Researcher: How does an antibody grip a small helical surface where charged side chains sit beside aromatic and greasy ones? The target is a helix-turn-helix transcriptional regulator from Coprobacillaceae, and the binder is an antibody Fv.

Target: MSSKKLPLITLRKTRLKNNLRQKDIAYVLGCTTQYYSQLERGINVLSYDYATRLALMFNTTPDELFFEEYKKVYIKM

Starting design: VH: QVQLKESGPGLVAPSQSLSITCTVSGLSLSPYVDNWVRQPPGKGLEWLGMIAENGYKAYNSTLKSRLSISKDNSKSQIFLKMNSLQTIDDARYYCVRTDLDNGVFEYWGQGTLVTVSA VL: QAVVTQESALTTSPGETVTLTCRSSTGAVTDGNYANWVQEKPDHLFTGLIGATSNRAPGVPARFSGSLIGDKAALTITGAQTEDEAIYFCALLLNGQQVFGGGTKLTVL

A model of the two together, with the target as the first chain:
């Protein structure tokens, strides 16, 4: 269950579209920039709490923000 | 240079609503978050809530049911609405801009005094 | 509701080093709490000093520094000056909310 297995590509693209740095999102979430970077890169497991808060931050749903990446795990299994 | 100025009603009757406008002049070169903070007479600071550039909001959970924060980017204005005011809401109300590069509550308005009385 | 605690008052002298602290009821203060330090002088003159634990705002004198000491955030004034007599508030980002401490009244005699 190690690092790099699920980079959160849609999250990264959404952040960049909004012209935001990782540190900007980390501030709003109340976590370190390093921790947020690890979420985006799939190193840390995304909790549903963080998934919901990030989706709210970008005015979307967890499904729209994360489902594409997560379904790859189930399809390959 | 970023400057903030609050405009509010001064006096509010008990149980009525408060509306304060923060007008921002000058350009922020960094991403920012705008905050509402109050200071009751002779007391400390209380954070009320914030609004990010993209409209994401967070509120002081003890006051959330009475608060609404919004903004109009085209007019460089941030709005605070608070319902059901009582005398415990007497305070000087401030808008404050956090610069996300340094994380500092860097730019403060002069504040506007709000008194709740009959 | 989380509580942020500061010393009520501290006294120092010009040229001395003084450290103000900022404690959270929820646990140890970390960089993820984005400790903030604000100075209040008469009449309601607020100056943001430090954000994100240690970042000094432009124009803030270098004698002001921010850090984590043990489980607390700290503001250190190295070589205090008489004009540093003020009330100092800290704020911590706790569970998505900013929580101010009660403020420390610093007297410089």
């Amino acid at each position: 269950m190690s690092s790099k297995k699920l980079p959160l590509i849609t999250l990264r693209k959404t952040r960049l579209k909004n012209n935001l740095r990782q540190k900007d999102i980390a501030y709003v979430l109340g976590c370190t920039t390093q921790y947020y970077s690890q979420l985006e890169r799939g190193i840390n497991v995304l909790s549903y709490d963080y998934a919901t808060r990030l989706a709210l931050m970008f005015n979307t749903t967890p499904d729209e923000l994360f489902f594409e990446e997560y379904k790859k795990v189930y399809i390959k299994m | 240079q970023v400057q903030l100025k609050e405009s509010g009603p001064g006096l509010v009757a008990p149980s009525q609503s408060l509306s304060i406008t923060c007008t921002v002049s000058g350009l922020s070169l960094s991403p920012y978050v705008d905050n509402w903070v109050r200071q009751p007479p002779g007391k400390g600071l209380e954070w009320l809530g914030m609004i990010a550039e993209n409209g994401y909001k967070a509120y002081n959970s003890t006051l959330k049911s009475r608060l609404s924060i919004s903004k109009d980017n085209s007019k460089s204005q941030i709005f605070l609405k608070m319902n059901s005011l009582q005398t415990i809401d007497d305070a000087r109300y401030y808008c404050v801009r956090t610069d996300l590069d340094n994380g500092v509550f860097e730019y403060w308005g002069q504040g506007t005094l709000v008194t709740v009385s009959a | 509701q989380a509580v942020v605690t500061q010393e009520s008052a501290l006294t120092t002298s010009p040229g001395e080093t003084v450290t103000l602290t900022c404690r959270s009821s929820t646990g140890a203060v970390t960089d993820g709490n984005y400790a903030n330090w604000v100075q209040e002088k008469p009449d309601h003159l607020f100056t943001g000093l430090i954000g994100a634990t240690s970042n000094r705002a432009p124009g803030v004198p270098a004698r002001f520094s921010g850090s984590l000491i043990g489980d607390k955030a700290a503001l250190t004034i190295t070589g205090a000056q008489t004009e540093d007599e003020a009330i100092y508030f800290c704020a911590l980002l706790l569970n998505g909310q900013q929580v101010f401490g009660g403020g420390t009244k610093l007297t410089v005699l």

Modeller: It has to pair the charges and cover the nonpolar surface. Every structure and binding change here comes from prediction, with nothing measured. Numbering is sequential along each chain; residues marked heavy or light are the binder's, and all others are the target's.

Initially, heavy Asp101 forms a salt bridge with Arg21, heavy Leu100 lies against Asp24 and Tyr27, and heavy Tyr56 covers Val28, Leu56 and Met57. Light Tyr34 spans Ala26, Tyr27, Gly30 and Cys31, while light Gln98 hydrogen-bonds to Tyr27.

Researcher: Is serine in place of heavy Val33, with threonine in place of heavy Asn54, favourable for binding?

Modeller: Strongly unfavourable, by prediction. Heavy Val33, in CDR-H1, grazes Tyr27, and heavy Asn54, in CDR-H2, hydrogen-bonds to the Met57 backbone. The mutant has no reliable placement, so its contacts cannot explain the loss.

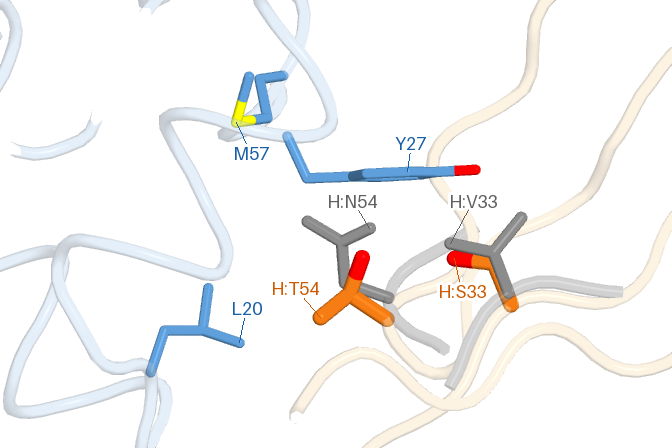
Serine in place of heavy Val33 and threonine in place of heavy Asn54, overlaid on the earlier pose near Leu20, Tyr27 and Met57, with old side chains gray, new ones orange and target residues blue. Only one of the repeated predictions is pictured each time, with dashes for its possible hydrogen bonds; the discussion ignores those that don't recur across predictions.

Researcher: Do isoleucine in place of heavy Thr98 and threonine in place of heavy Asp101, both in CDR-H3, increase or decrease binding?

Modeller: Predicted binding decreases sharply, and the pose is uncertain. Heavy Thr98 only brushes Tyr27, but threonine at heavy 101 lacks the charge to pair with Arg21, a plausible cost.

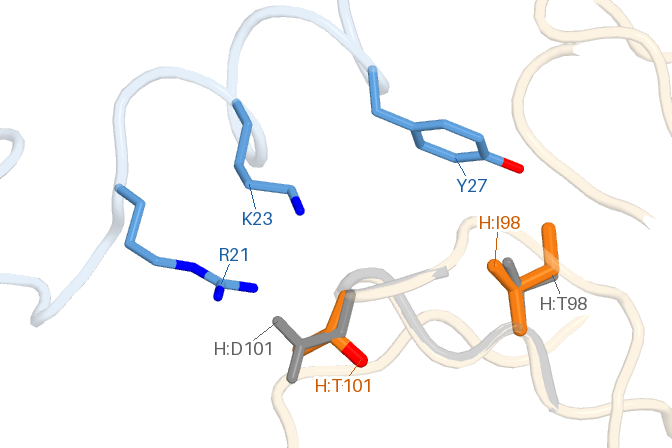
Isoleucine in place of heavy Thr98 and threonine in place of heavy Asp101, overlaid on the earlier pose near Arg21, Lys23 and Tyr27.

Researcher: Which way does affinity move with glycine in place of heavy Asp101 and threonine in place of light Leu93?

Modeller: Far downward in the model, with no settled pose. Glycine cannot make the salt bridge, and threonine offers less nonpolar surface where light Leu93, in CDR-L3, meets Gly30.

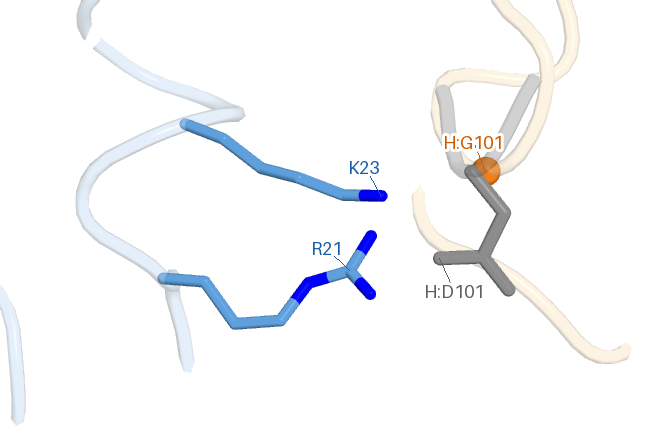
Glycine in place of heavy Asp101, near Arg21 and Lys23.

Researcher: Do isoleucines in place of heavy Ala52 and heavy Gly103 affect binding?

Modeller: They seem to: predicted binding improves greatly. Neither original residue has a steady contact. Now heavy Ile103, in CDR-H3, rests against Tyr27, heavy Ile52, in CDR-H2, grazes Val28, and light Leu93 also reaches Tyr27. Enclosing that ring probably helps, though neither substitution is isolated. Both carry forward in the best design so far.

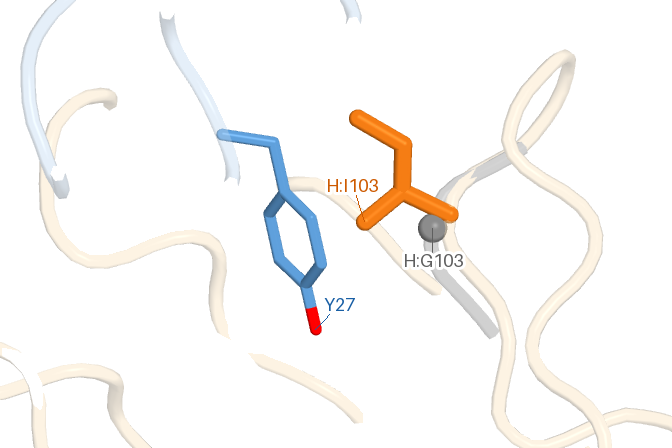
Isoleucine in place of heavy Gly103, beside Tyr27.

Researcher: Against that design, how does a mutant rank with valine in place of heavy Ile52, aspartate in place of heavy Leu100 and serine in place of light Tyr34?

Modeller: Far below it in predicted binding, without a dependable pose. Aspartate could put negative charge near Asp24. Serine lacks the ring that light Tyr34, in CDR-L1, lays against Tyr27 and Cys31, and valine trims a marginal contact.

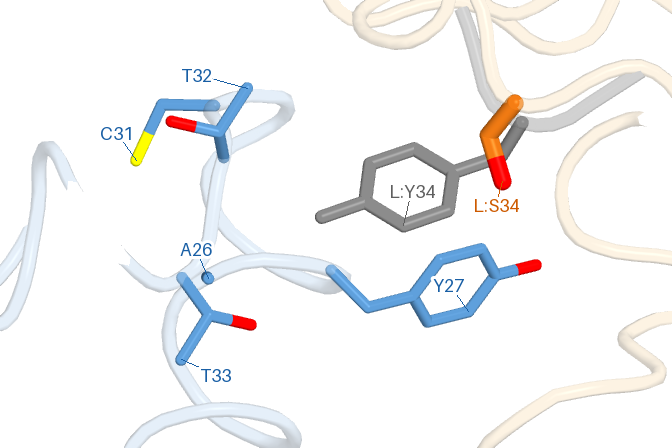
Serine in place of light Tyr34, overlaid on the earlier pose near Ala26, Tyr27 and Cys31.

Researcher: Is threonine in place of heavy Val33, with methionine in place of heavy Asp101, an upgrade or a downgrade?

Modeller: A large predicted downgrade. Heavy Met101 makes a backbone hydrogen bond to Arg21, but the salt bridge and the bond to Lys23 disappear. Heavy Thr33 only skims Tyr27, where valine now sits snugly. Both changes may contribute.

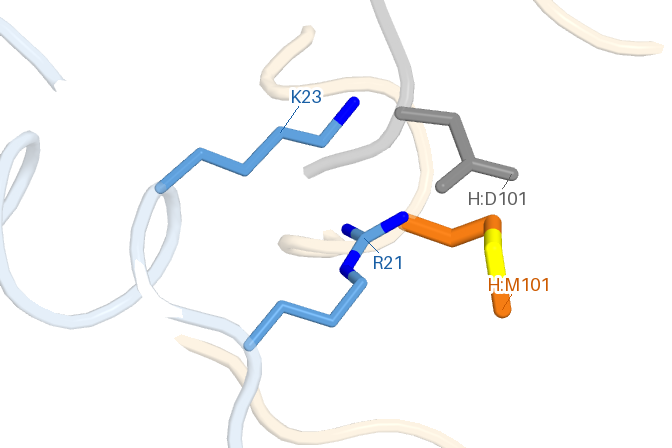
Methionine in place of heavy Asp101, near Arg21 and Lys23.

Researcher: Are arginine in place of heavy Tyr56, glutamine in place of heavy Leu100 and asparagine in place of light Gln98 favourable together?

Modeller: Very unfavourable, as computed, and the placement is unresolved. Polar groups replace side chains covering Val28, Met57 and Tyr27, while the shorter asparagine may miss the hydrogen bond to Tyr27.

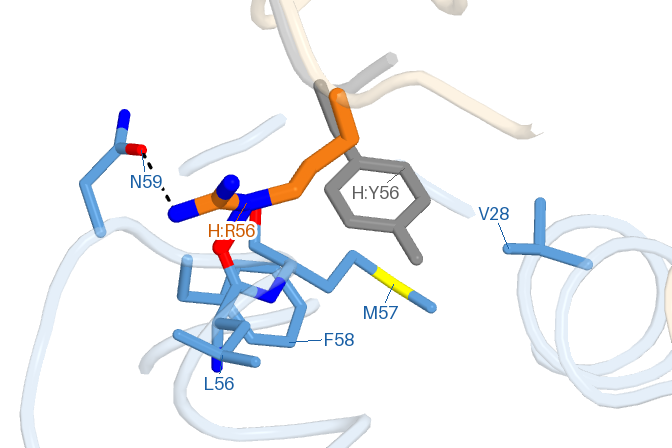
Arginine in place of heavy Tyr56, near Val28, Leu56 and Met57.

Researcher: How would you classify leucine in place of heavy Pro31 with tyrosine in place of heavy Leu100?

Modeller: As a steep decrease in predicted binding. The originals lie against Arg21, Asp24 and Tyr27. Larger replacements might crowd them, but no trustworthy pose confirms that.

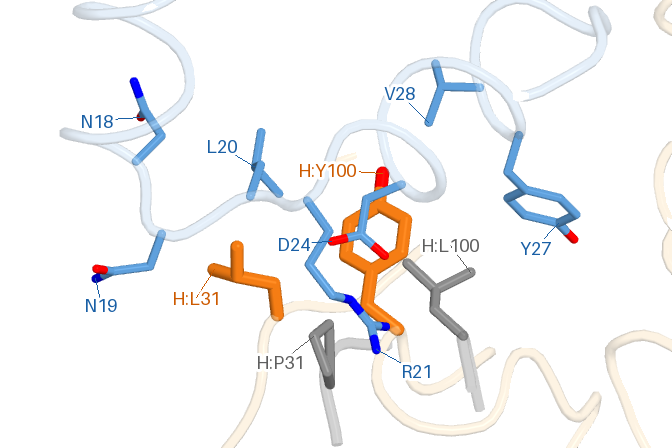
Leucine in place of heavy Pro31 and tyrosine in place of heavy Leu100, near Arg21, Asp24 and Tyr27.

Researcher: Where does affinity go with phenylalanine in place of heavy Leu100, tryptophan in place of light Tyr34 and glutamate in place of light Leu93?

Modeller: Far down, the model predicts, leaving the pose undetermined. All these positions border Tyr27, and bigger rings or a partly buried charge may fit poorly there.

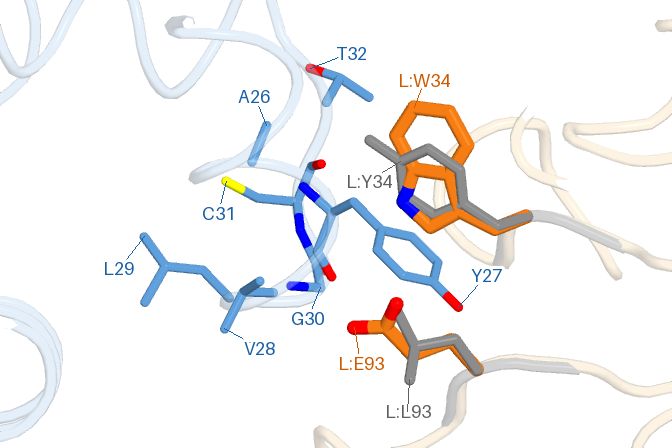
Tryptophan in place of light Tyr34 and glutamate in place of light Leu93, overlaid on the earlier pose near Tyr27, Gly30 and Cys31.

Researcher: Is binding affected by isoleucine in place of heavy Val33, serine in place of light Gly32 and asparagine in place of light Gln97?

Modeller: Apparently so: predicted binding improves. Heavy Ile33 stays against Tyr27, and light Ser32, in CDR-L1, settles against Cys31, where glycine only brushed Gly30 and Thr32. Heavy Leu100 gains a backbone hydrogen bond to Arg21; light 97 has no steady contact either way. The fit may be closer, but the credit cannot be divided. All three join the best design so far.

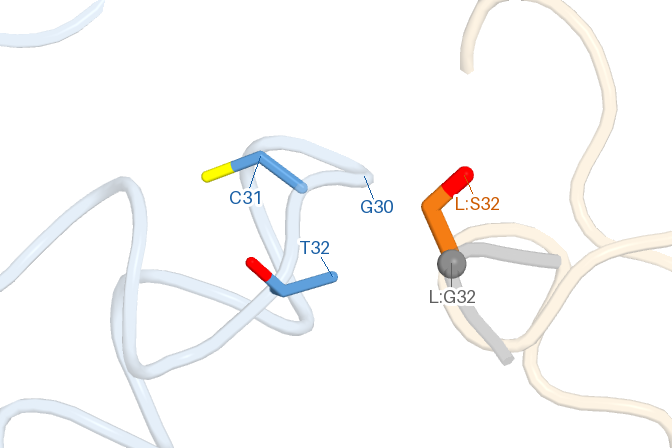
Serine in place of light Gly32, near Gly30, Cys31 and Thr32.

Researcher: How does a mutant rank with lysine in place of heavy Glu53, serine in place of heavy Ala58 and histidine in place of light Gln98?

Modeller: About level with the best design so far, by prediction, so it is not kept. Neither heavy position steadily touches the target. Light His98, in CDR-L3, preserves the hydrogen bond to Tyr27 and adds packing, without evident net benefit.

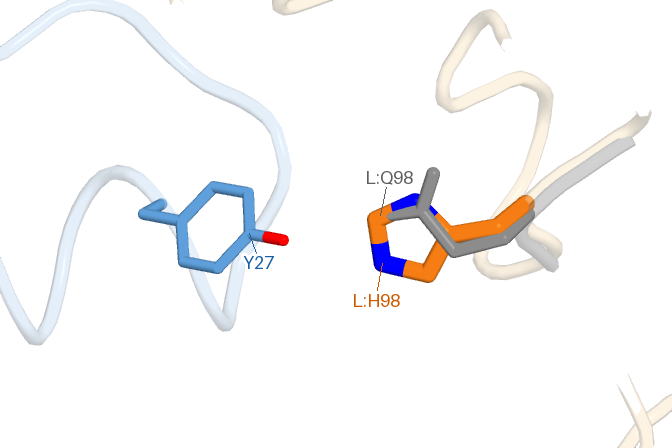
Histidine in place of light Gln98, beside Tyr27.

Researcher: Upgrade or downgrade: isoleucine in place of heavy Pro31, with phenylalanines in place of heavy Asp101 and light Tyr34?

Modeller: A major predicted downgrade, with no convincing pose. Arg21 has its proline neighbour replaced and its charged partner removed. Phenylalanine at light 34 also lacks the hydroxyl that presumably bonds to the Cys31 backbone.

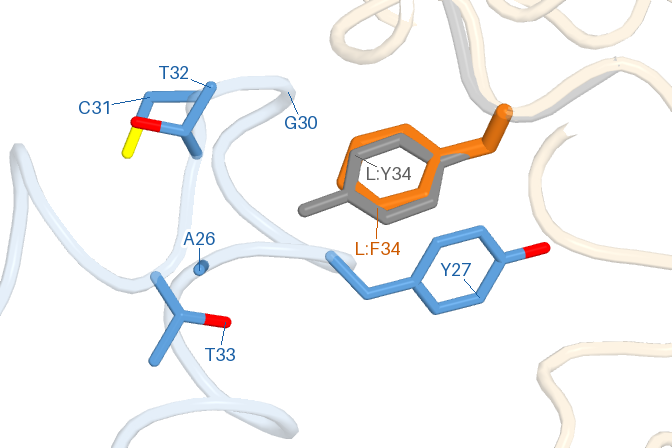
Phenylalanine in place of light Tyr34, overlaid on the earlier pose near Tyr27, Gly30 and Cys31.

Researcher: Are valines in place of heavy Tyr56 and light Tyr34 favourable?

Modeller: Strongly unfavourable in the prediction, and the pose is unclear. Each tyrosine spreads over a patch, around Met57 and Cys31 respectively. Valine is nonpolar but probably too short to cover either.

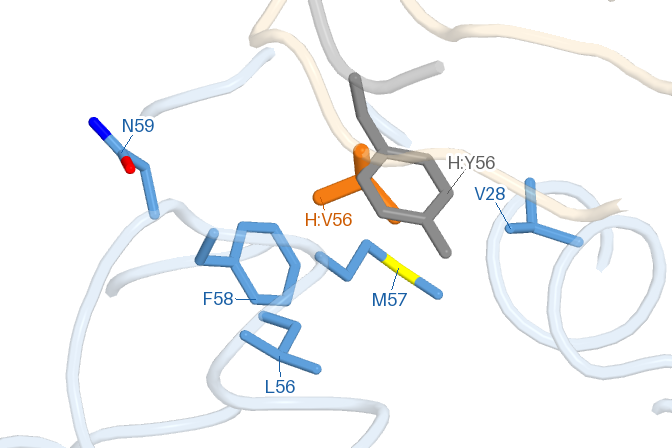
Valine in place of heavy Tyr56, near Val28, Leu56 and Met57.

Researcher: Does binding increase or decrease with glutamate in place of heavy Leu100 and arginine in place of light Gln98?

Modeller: Computed binding decreases greatly. Heavy Glu100 gives up leucine's packing and sits near the like-charged Asp24, while heavy Asp101 loses its salt bridge. Light Arg98 lies against Tyr27 and bonds to its backbone. Repulsion and lost packing plausibly outweigh the new contacts.

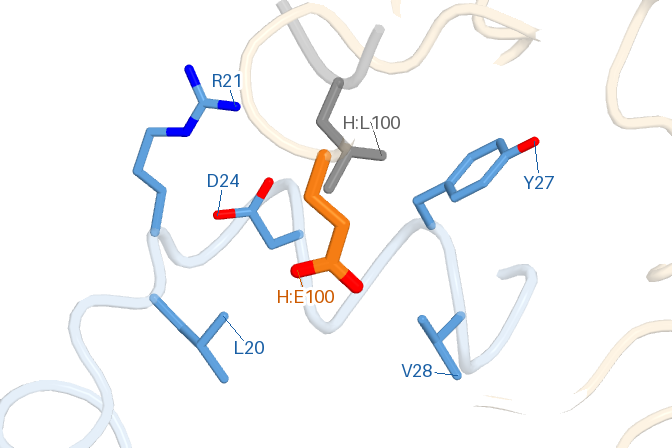
Glutamate in place of heavy Leu100, near Arg21, Asp24 and Tyr27.

Researcher: Which way does affinity move with phenylalanines in place of heavy Tyr56 and heavy Leu100, plus arginine in place of light Gln98?

Modeller: Steeply downward, as modelled. Heavy 56 keeps its ring, while heavy 100 and light 98 grow bulkier beside Tyr27. Without a credible pose, the cause stays open.

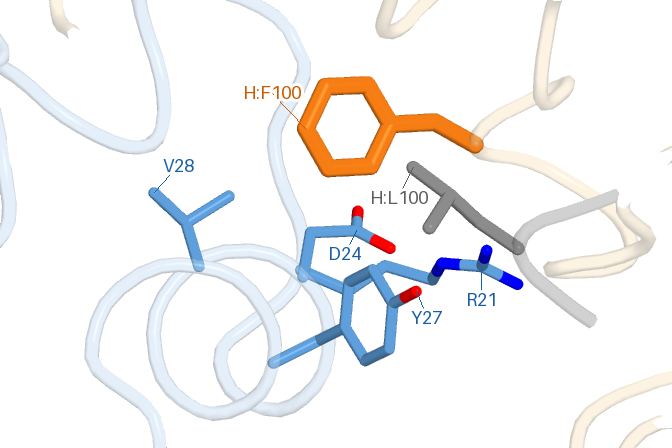
Phenylalanine in place of heavy Leu100, near Arg21, Asp24 and Tyr27.

Researcher: Do proline in place of heavy Tyr56 and methionine in place of heavy Leu100 affect binding?

Modeller: They seem to: predicted binding weakens greatly. Heavy Pro56 touches Met57 and Phe58 but abandons Val28 and Leu56, and heavy Asn54 loses its hydrogen bonds. Heavy Met100 keeps Tyr27 but lets go of Asp24 and Lys23, suggesting that both loops sit less well.

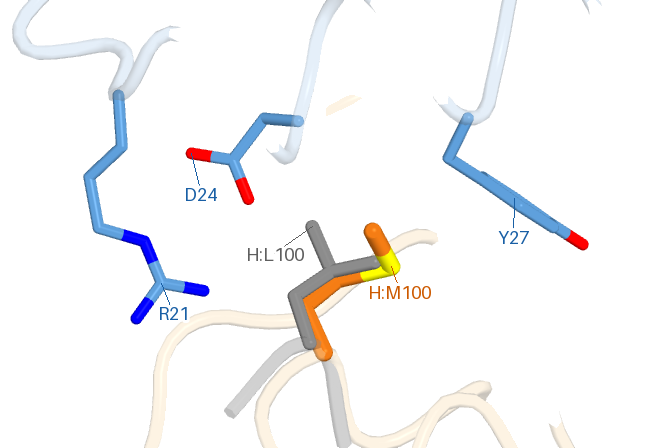
Methionine in place of heavy Leu100, near Arg21, Asp24 and Tyr27.

Researcher: Where does serine in place of heavy Asn54, with aspartate in place of light Tyr34, rank?

Modeller: Far below the best design so far, by prediction. Heavy Ser54 keeps the bond to the Met57 backbone but loses the one to Asn18. Light Asp34 touches only Tyr27, and light Ser32 also leaves Cys31, so the hold on that loop appears to fail.

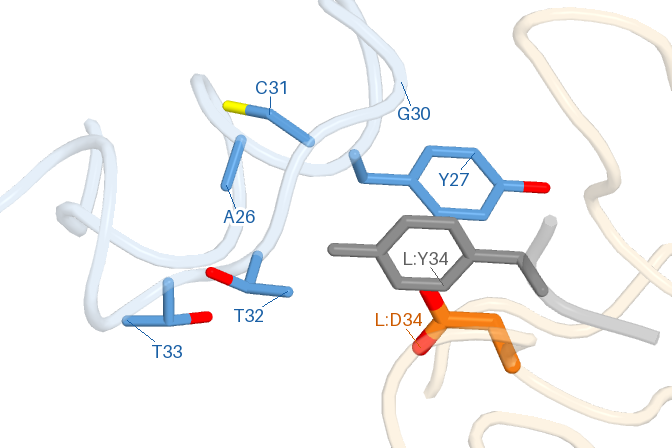
Aspartate in place of light Tyr34, near Tyr27, Gly30 and Cys31.

Researcher: Are threonine in place of heavy Val104, glutamine in place of heavy Glu106 and histidine in place of light Gln98 an upgrade?

Modeller: A sideways move in predicted binding, and not retained. The two CDR-H3 positions make no lasting target contact, and light His98 again preserves the hydrogen bond to Tyr27.

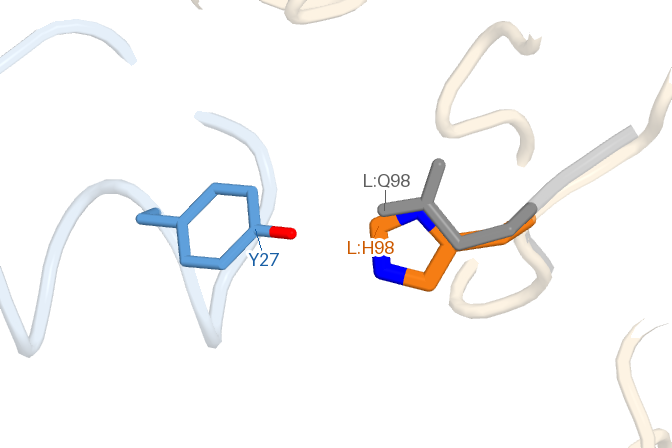
Histidine in place of light Gln98, beside Tyr27.

Researcher: Which design is best overall?

Modeller: The one carrying heavy Ile33, Ile52 and Ile103 with light Ser32 and Asn97. Its predicted binding is far better than the start's, with moderate confidence in the interface.

Final design: VH: QVQLKESGPGLVAPSQSLSITCTVSGLSLSPYIDNWVRQPPGKGLEWLGMIIENGYKAYNSTLKSRLSISKDNSKSQIFLKMNSLQTIDDARYYCVRTDLDNIVFEYWGQGTLVTVSA VL: QAVVTQESALTTSPGETVTLTCRSSTGAVTDSNYANWVQEKPDHLFTGLIGATSNRAPGVPARFSGSLIGDKAALTITGAQTEDEAIYFCALLLNGNQVFGGGTKLTVL

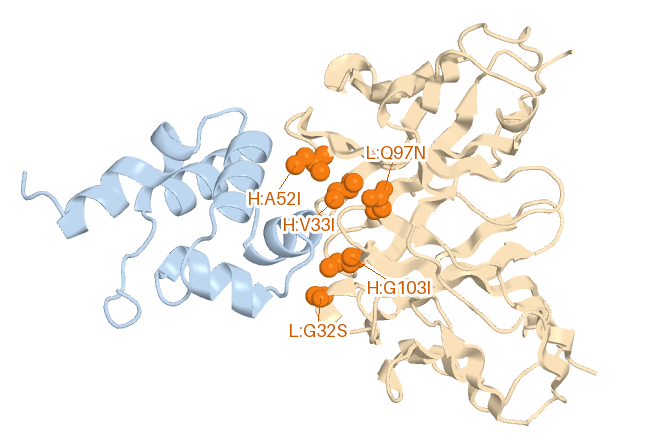
The final complex, with the target pale blue, the binder pale orange and side chains differing from the start as orange spheres.

Researcher: What does this target want from a binder?

Modeller: Every mutant combines substitutions, so individual preferences are inferences. The predictions favour surrounding Tyr27 with branched nonpolar side chains: heavy Ile33, Leu100 and Ile103, and light Leu93. Glutamine or histidine at light 98 supplies its hydrogen bond.

Around that centre, they favour heavy Asp101 paired with Arg21, heavy Pro31 alongside, and heavy Asn54 bonding to Asn18 and Met57. They also favour tyrosine at heavy 56 over Val28, Leu56 and Met57, and tyrosine at light 34 with serine at light 32 against Cys31. They argue against removing the charge at heavy 101, shrinking either tyrosine, or putting an acid or an aromatic ring at heavy 100, beside Asp24.